# A minibinder against 26S proteasome non-ATPase regulatory subunit 9

The target is 26S proteasome non-ATPase regulatory subunit 9 from Fungi incertae sedis, possibly a single domain of it.

Target sequence: MTGATHADLLARAQHLVREKDAIEANIREFEAVLQSQKVGMDDPLVDREGFPRGDVDIYAVRHARTTIIRLRNDLKAKMSEIESALHAVHTQAQLEKNMAGTQPPARPTEDIPFAAINGVAPDSPANEAGLERGDKVVRFGHVDVTNHQGLKALSDLVAVSENKIIRVLVLRDNTPKTLFVTPHKWSGRGMLG

Starting binder: QKDANLIIYDDDEYGITSYLFFVDDDDDYYYYIVYILKDEDGDETIIIMYYDKNGNLIRLYIR

Folding the sequences together gives this model.
Amino acid sequence: MTGATHADLLARAQHLVREKDAIEANIREFEAVLQSQKVGMDDPLVDREGFPRGDVDIYAVRHARTTIIRLRNDLKAKMSEIESALHAVHTQAQLEKNMAGTQPPARPTEDIPFAAINGVAPDSPANEAGLERGDKVVRFGHVDVTNHQGLKALSDLVAVSENKIIRVLVLRDNTPKTLFVTPHKWSGRGMLG
Amino acid sequence: QKDANLIIYDDDEYGITSYLFFVDDDDDYYYYIVYILKDEDGDETIIIMYYDKNGNLIRLYIR
């Protein structure tokens, strides 16, 4: 067991965020080099006759372009690392809440909520399905406490489920209730509301 | 004026509060998730992650 606590995971996430800021600052620094030379990433560095342009510092531009490409890849990787760290923090926090009680042995995953409905827009697909504010989501299609990835899995499922029925299990006043949600376009935003 | 099906599972002391918002398709992102991280001292960090319709993380904002 790694022994990672919620506090340890949170500190790691905050550290990664600071590293992202540093990468972004470095990208801006080298973009400023290109801007000072009045070129972009793709402008030719040779003139019409094939000779090196005399109006730019070709070494500085090539170095900046190469460095920006590397830093953009580093940024993408860092963002993914932050995403993973936040999902771990979220999962650990939910586990710690469940373990803090003096409850009986572990319940099936369908008894452990991973989300709560904060609001339901009138005339939305969520409203049509009977979702209500305060419902605690235990299962949304295949998504549950073990795989929701900071709610990303729920959003991804909705995105590929236009006009398809999704079975949803909620706790309403601590009572299980099965609802059937059909994401679809409507007058508001998204496909759930 | 919040149109999103907001999804929250809050932690008492060191938790994340997560909000899920869907947006119109005319932007370069499809949904975003707001994370509010609170440490023991009560200091909050807000992280917003933007995703396209394929689920790719395309932008991350920190406040």

All structures and changes in binding described here are computed predictions, not measurements.

Trial 1. The swaps are L6M/I7Y/M49L. Binder L6 pairs its backbone with target N118, I7 grazes target A115, A116 and L151, and M49 rests on the target helix at I82, E83 and L86. The prediction is an improvement on the starting design, and this becomes the incumbent. M6 reaches target I117, F140 and L154, Y7 hydrogen-bonds backbone to backbone with A116, and L49 keeps E83 and L86. Burying the flexible methionine among hydrophobic side chains may help, though the three swaps cannot be separated.

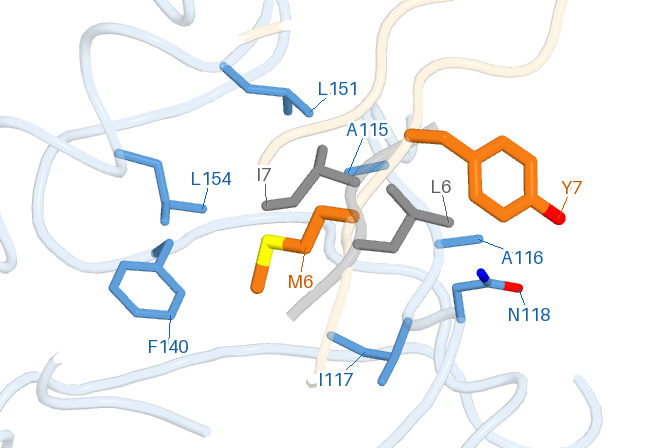
L6M and I7Y near target A116, I117, N118, F140 and L154, with old side chains gray, new ones orange and target residues blue. Only one of the repeated predictions is pictured each time, with dashes for its possible hydrogen bonds; the discussion ignores those that don't recur across predictions.

Trial 2. Next is F22Y/R59L. Binder F22 lies against target S155, V158 and G190, while R59 only brushes target M79. Predicted binding stays about where it was, so the incumbent stands. Y22 hydrogen-bonds to target S155 and shifts toward R189, leaving V158, and L59 remains peripheral. The polar gain may simply offset the lost hydrophobic contact.

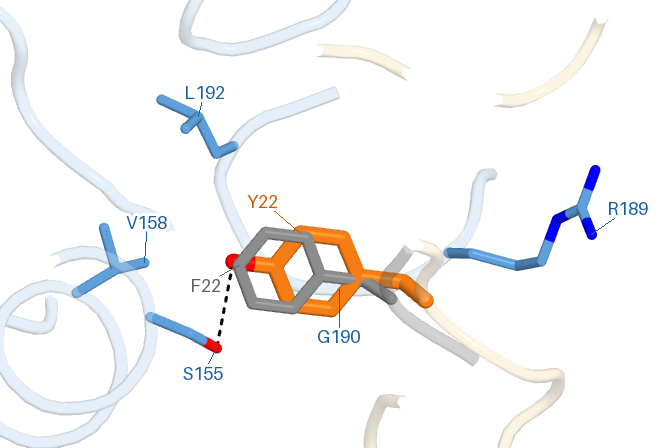
F22Y beside target S155, V158, R189 and G190.

Trial 3. In L20P/Y51F, binder L20 starts out on target L151 and S155, and Y51 lies against target E83 and K152, hydrogen-bonding to E83. With both swaps in, expected affinity is far lower, and they are dropped. The model cannot place the variant reliably. Either swap could be responsible: proline removes a backbone NH from a strand, and phenylalanine lacks the hydroxyl that serves the glutamate.

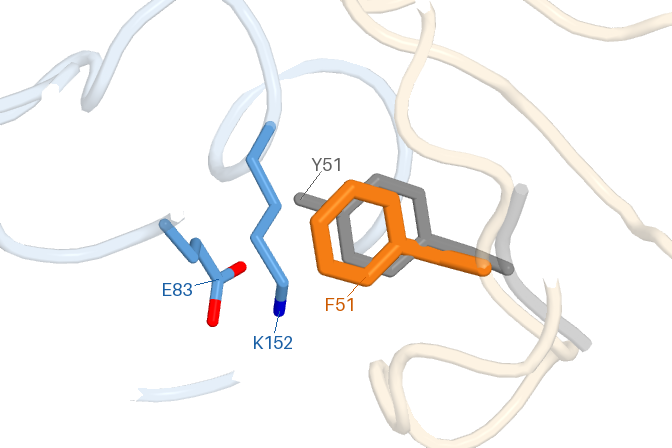
Y51F, laid onto the earlier design's pose, beside target E83 and K152.

Trial 4. Y7H/I8L alters the binder's first strand, where Y7 touches target A116 and N118, and I8 touches target H90, Q94, H148, G150 and L151. The pair yields a binder predicted to be roughly equivalent to the incumbent, which stays. H7 keeps the backbone bond to target A116 and adds a hydrogen bond to N118. L8 retains H90, H148 and L151, and binder Y9 pairs with target F114. Backbone pairing depends little on side-chain identity, which may explain the tolerance.

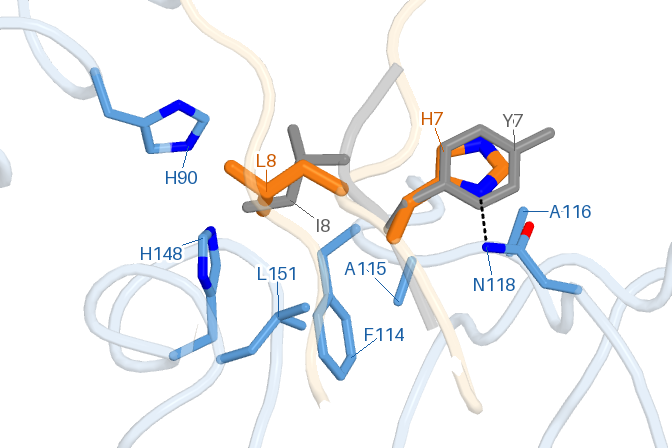
Y7H and I8L among target H90, F114, A116, N118, H148 and L151.

Trial 5. The swaps are I33L/Y51A/R59A. Binder I33 leans on target K152, Y51 bonds to target E83, and R59 hardly reaches the target. Together they likely make a much looser binder, and are not kept. No dependable complex emerges. Losing the ring and hydroxyl of Y51 is a plausible cause, since trial 3 also replaced it, but leucine may also suit the strand less well than the β-branched I33.

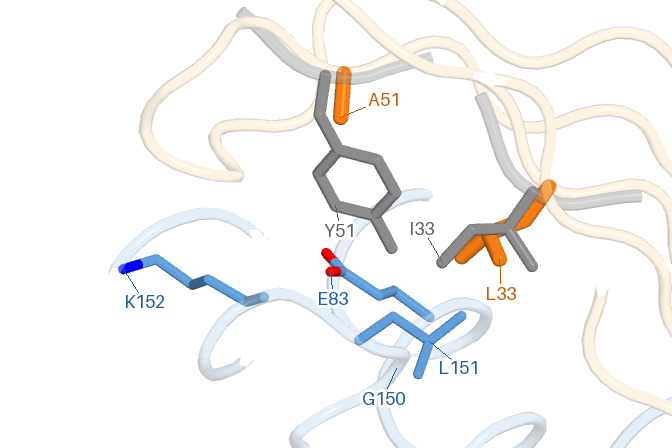
I33L and Y51A near target E83, G150, L151 and K152.

Trial 6. I8Y/L60M changes both ends of the interface. Binder I8 sits among target H90, Q94, H148, G150 and L151, while L60 touches target K20, M79 and I82, with a backbone hydrogen bond to K20. The computed result is a step up, and both swaps carry forward. Y8 lies along target A116, I117 and N118, pairing with the A116 backbone, and binder M6 pairs with N118. M60 keeps the packing of L60 without its hydrogen bond. A better fit along the target strand could explain the gain, but neither swap is tested alone.

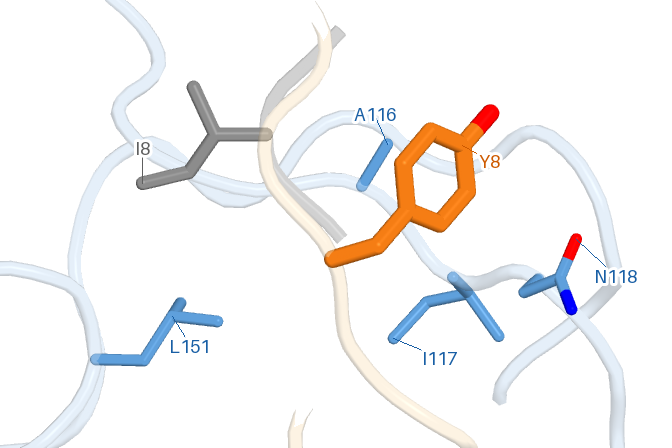
I8Y, with the old binder laid onto the new pose, near target A116, I117, N118 and L151.

Trial 7. In Y30A/I33K, the outgoing binder Y30 covers target A159, and I33 covers target L151 and K152. Modelled binding drops sharply, and the incumbent stays. A30 makes no lasting contact, K33 only skims target G150, and the binder shifts, pulling its L20 off target S155 and its F22 off V158 and L192. A lysine probably sits poorly against a leucine and another lysine, though the lost tyrosine may contribute.

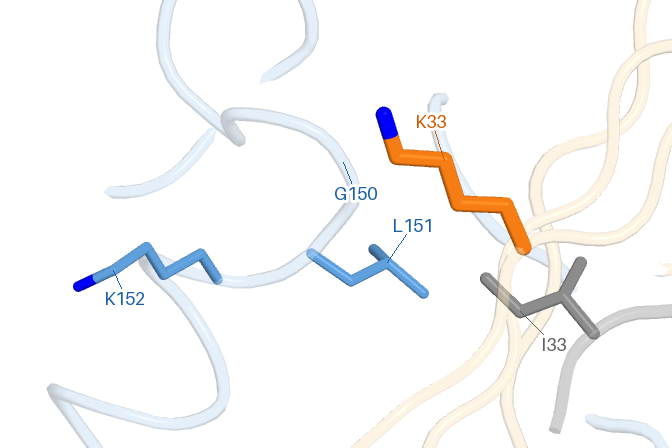
I33K near target G150, L151 and K152.

Trial 8. L20Q/L37K/Y51Q replaces binder residues that touch, respectively, target L151 and S155, L10 and L86, and E83 and K152. Once these are in the sequence, predicted affinity is much lower, and all three are discarded. The model finds no convincing way to dock the variant. Polar or charged groups facing the target's leucines are presumably costly to bury, and Y51 is again missing.

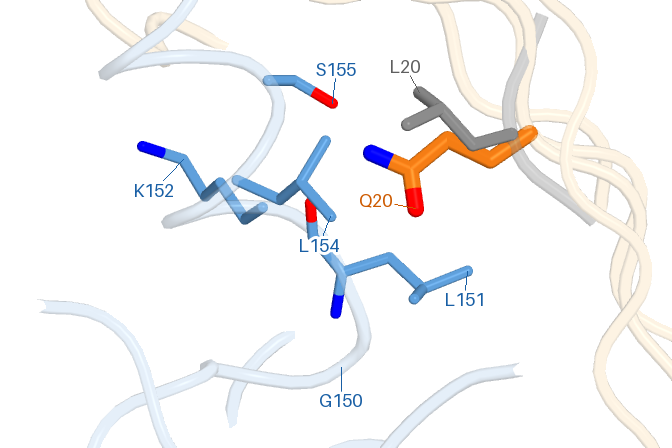
L20Q, laid onto the earlier design's pose, near target L151, K152, L154 and S155.

Trial 9. I62S stands alone, replacing a binder isoleucine that rests on target V17 and K20. It yields a tighter predicted binder and the new incumbent. S62 hydrogen-bonds to target K20 and D21, and this charged edge seems to suit a small hydroxyl better than a hydrocarbon. The far end also readjusts, with backbone pairing to target A116 passing from binder Y8 to Y7, so the gain may not be wholly local.

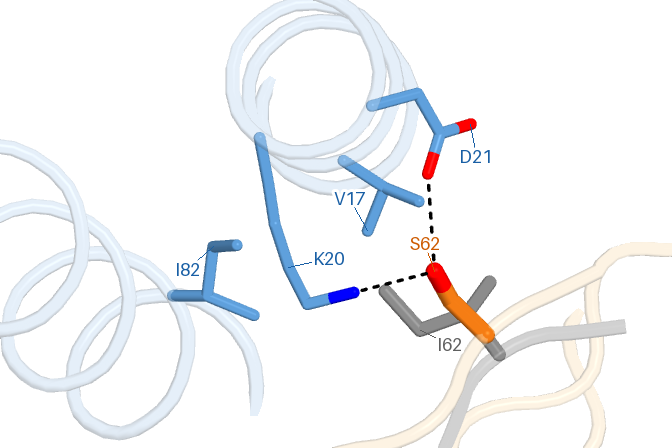
I62S beside target V17, K20 and D21.

Trial 10. The swaps are D11W/I33S. Binder D11 just reaches target K97, and I33 lies on target K152. The pair likely loosens binding, and is set aside. W11 spreads over target A93, Q94 and K97, but S33 holds no consistent contact, and binder Y8 loses a hydrogen bond to target Q94. Shrinking residue 33 may cost more than the tryptophan adds, or the tryptophan may itself be unhelpful.

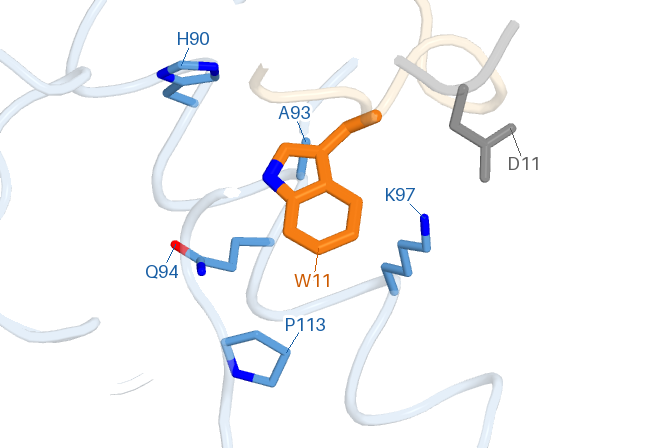
D11W near target H90, A93, Q94 and K97.

Trial 11. L49Y replaces the binder leucine lying on target E83 and L86. The prediction is a regression from the incumbent, so leucine stays. Y49 adds packing on target I82 and hydrogen bonding to the helix at M79 and E83, while binder L57 loses touch with E83. The contacts do not clearly explain the decline; perhaps the ring crowds a spot better suited to an aliphatic chain.

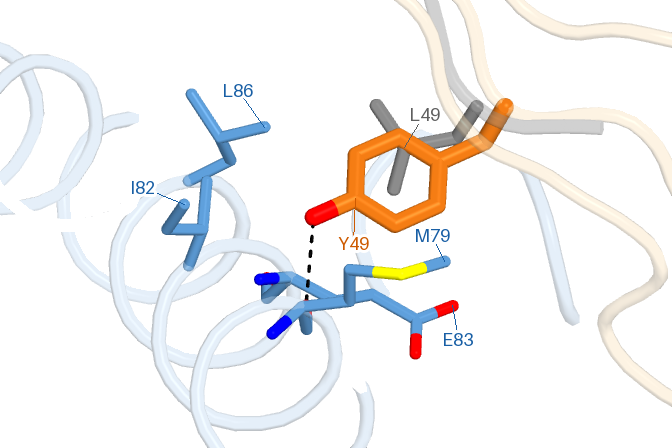
L49Y against target M79, I82, E83 and L86.

Trial 12. Y30D exchanges the binder ring on target A159 for a short acid. Computed binding stays essentially put, and the incumbent keeps Y30. D30 has no persistent partner, so the A159 contact appears dispensable. That points toward I33K as the larger problem in trial 7.

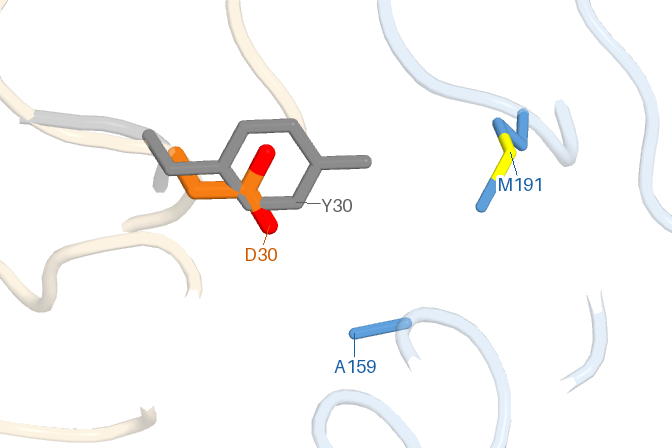
Y30D near target A159 and M191.

Trial 13. Y7I/I47V restores the starting residue at 7 and trims residue 47. Binder Y7 pairs with target A116 and touches I117 and N118, while I47 touches target V17 and L86. With these in place, expected affinity is higher, and the variant takes over as incumbent. I7 reaches target L154, and V47 keeps L86. Binder N5 and M6 now hydrogen-bond to target N118, and M6 moves onto A126. The N-terminal segment may be better seated this way, although I47V could share the credit.

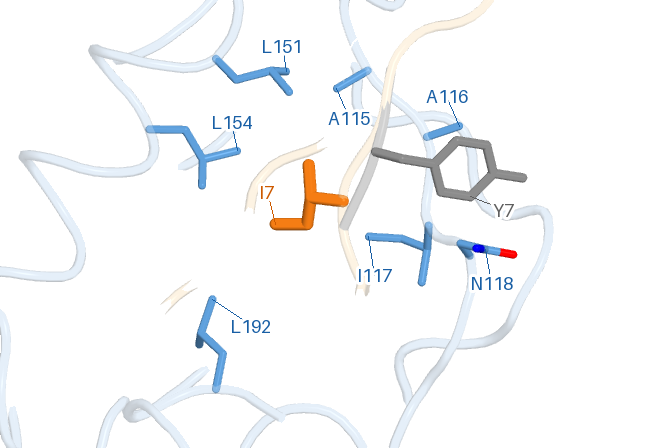
Y7I among target A116, I117, N118, L151 and L154.

Trial 14. Y31L replaces a binder tyrosine that lies on target S155 and hydrogen-bonds to D156. This single swap yields a far looser predicted binder and is rejected. L31 still touches S155 but cannot bond to the aspartate, and binder N5 loses its backbone pairing with target G119. The tyrosine probably anchors this side through its hydroxyl, possibly helped by the ring.

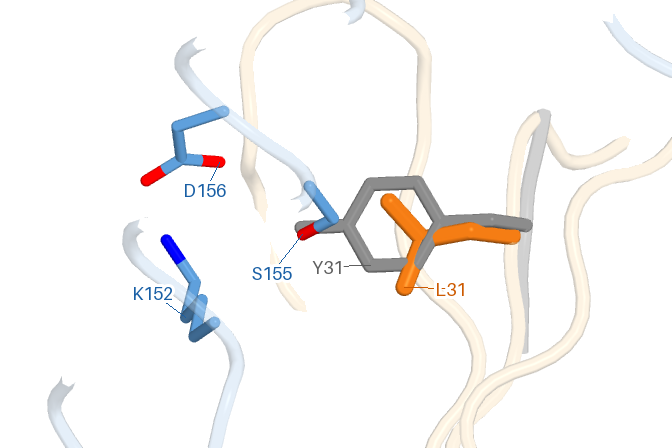
Y31L beside target K152, S155 and D156.

Trial 15. In D11F/D43E, both binder aspartates start at the margins, D11 near target A93 and K97, and D43 near target Q14. The pair likely makes a looser binder, so the incumbent remains. F11 covers target A93, Q94 and K97, E43 stays marginal, and binder N5 loses its bonds to target N118 and G119. As in trial 10, an aromatic at 11 adds contact without a net gain. It may unsettle the first strand or forfeit attraction to K97, but neither trial isolates it.

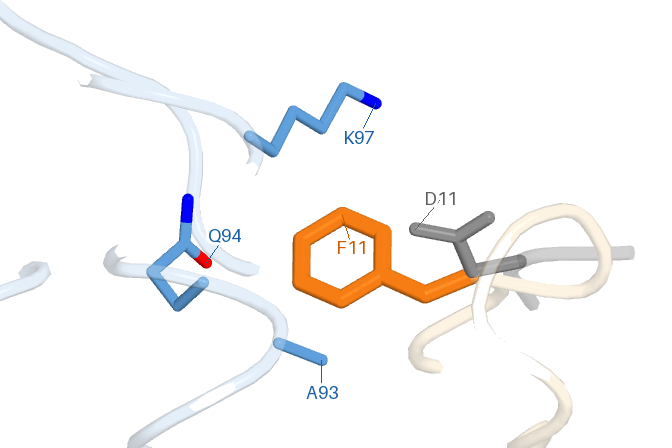
D11F against target A93, Q94 and K97.

The best design comes from trial 13. It differs from the start by L6M/I8Y/I47V/M49L/L60M/I62S, and is predicted to bind far better, with a confidently modelled interface.

Final binder: QKDANMIYYDDDEYGITSYLFFVDDDDDYYYYIVYILKDEDGDETIVILYYDKNGNLIRMYSR

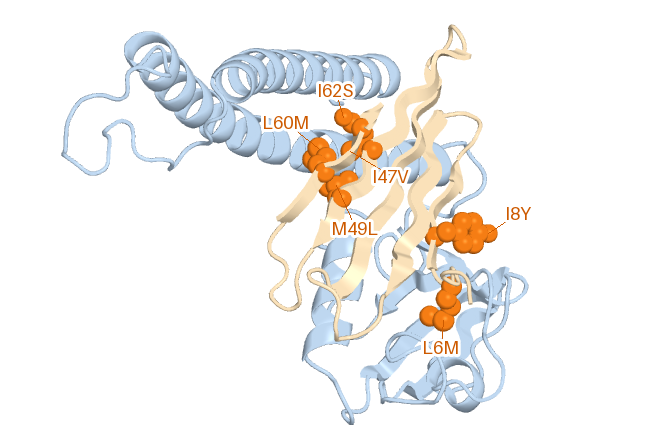
The final complex, with the target pale blue, the binder pale orange and side chains that differ from the start as orange spheres.

The predictions favor a binder that pairs its backbone with target A116, N118 and G119, here through binder Y8, M6 and N5, with hydrophobic side chains at 6 and 7 reaching target A126, L192 and L154. They favor a nonpolar sheet face: binder L20 and I33 over target L151, binder Y35, L37, V47 and L49 around target L86, and binder M60 on target M79 and I82.

Around that face, the target's charged residues appear to want hydroxyls: binder Y31 for D156, Y51 for E83, and S62 for K20 and D21. Single swaps support 31 and 62, whereas the case for 51 rests on combinations. Binder positions 22 and 30 look more forgiving. The predictions argue against leucine at 31 and tyrosine at 49 and, less directly, against replacing Y51, putting proline or polar residues at 20, 33 or 37, and adding aromatic bulk at 11.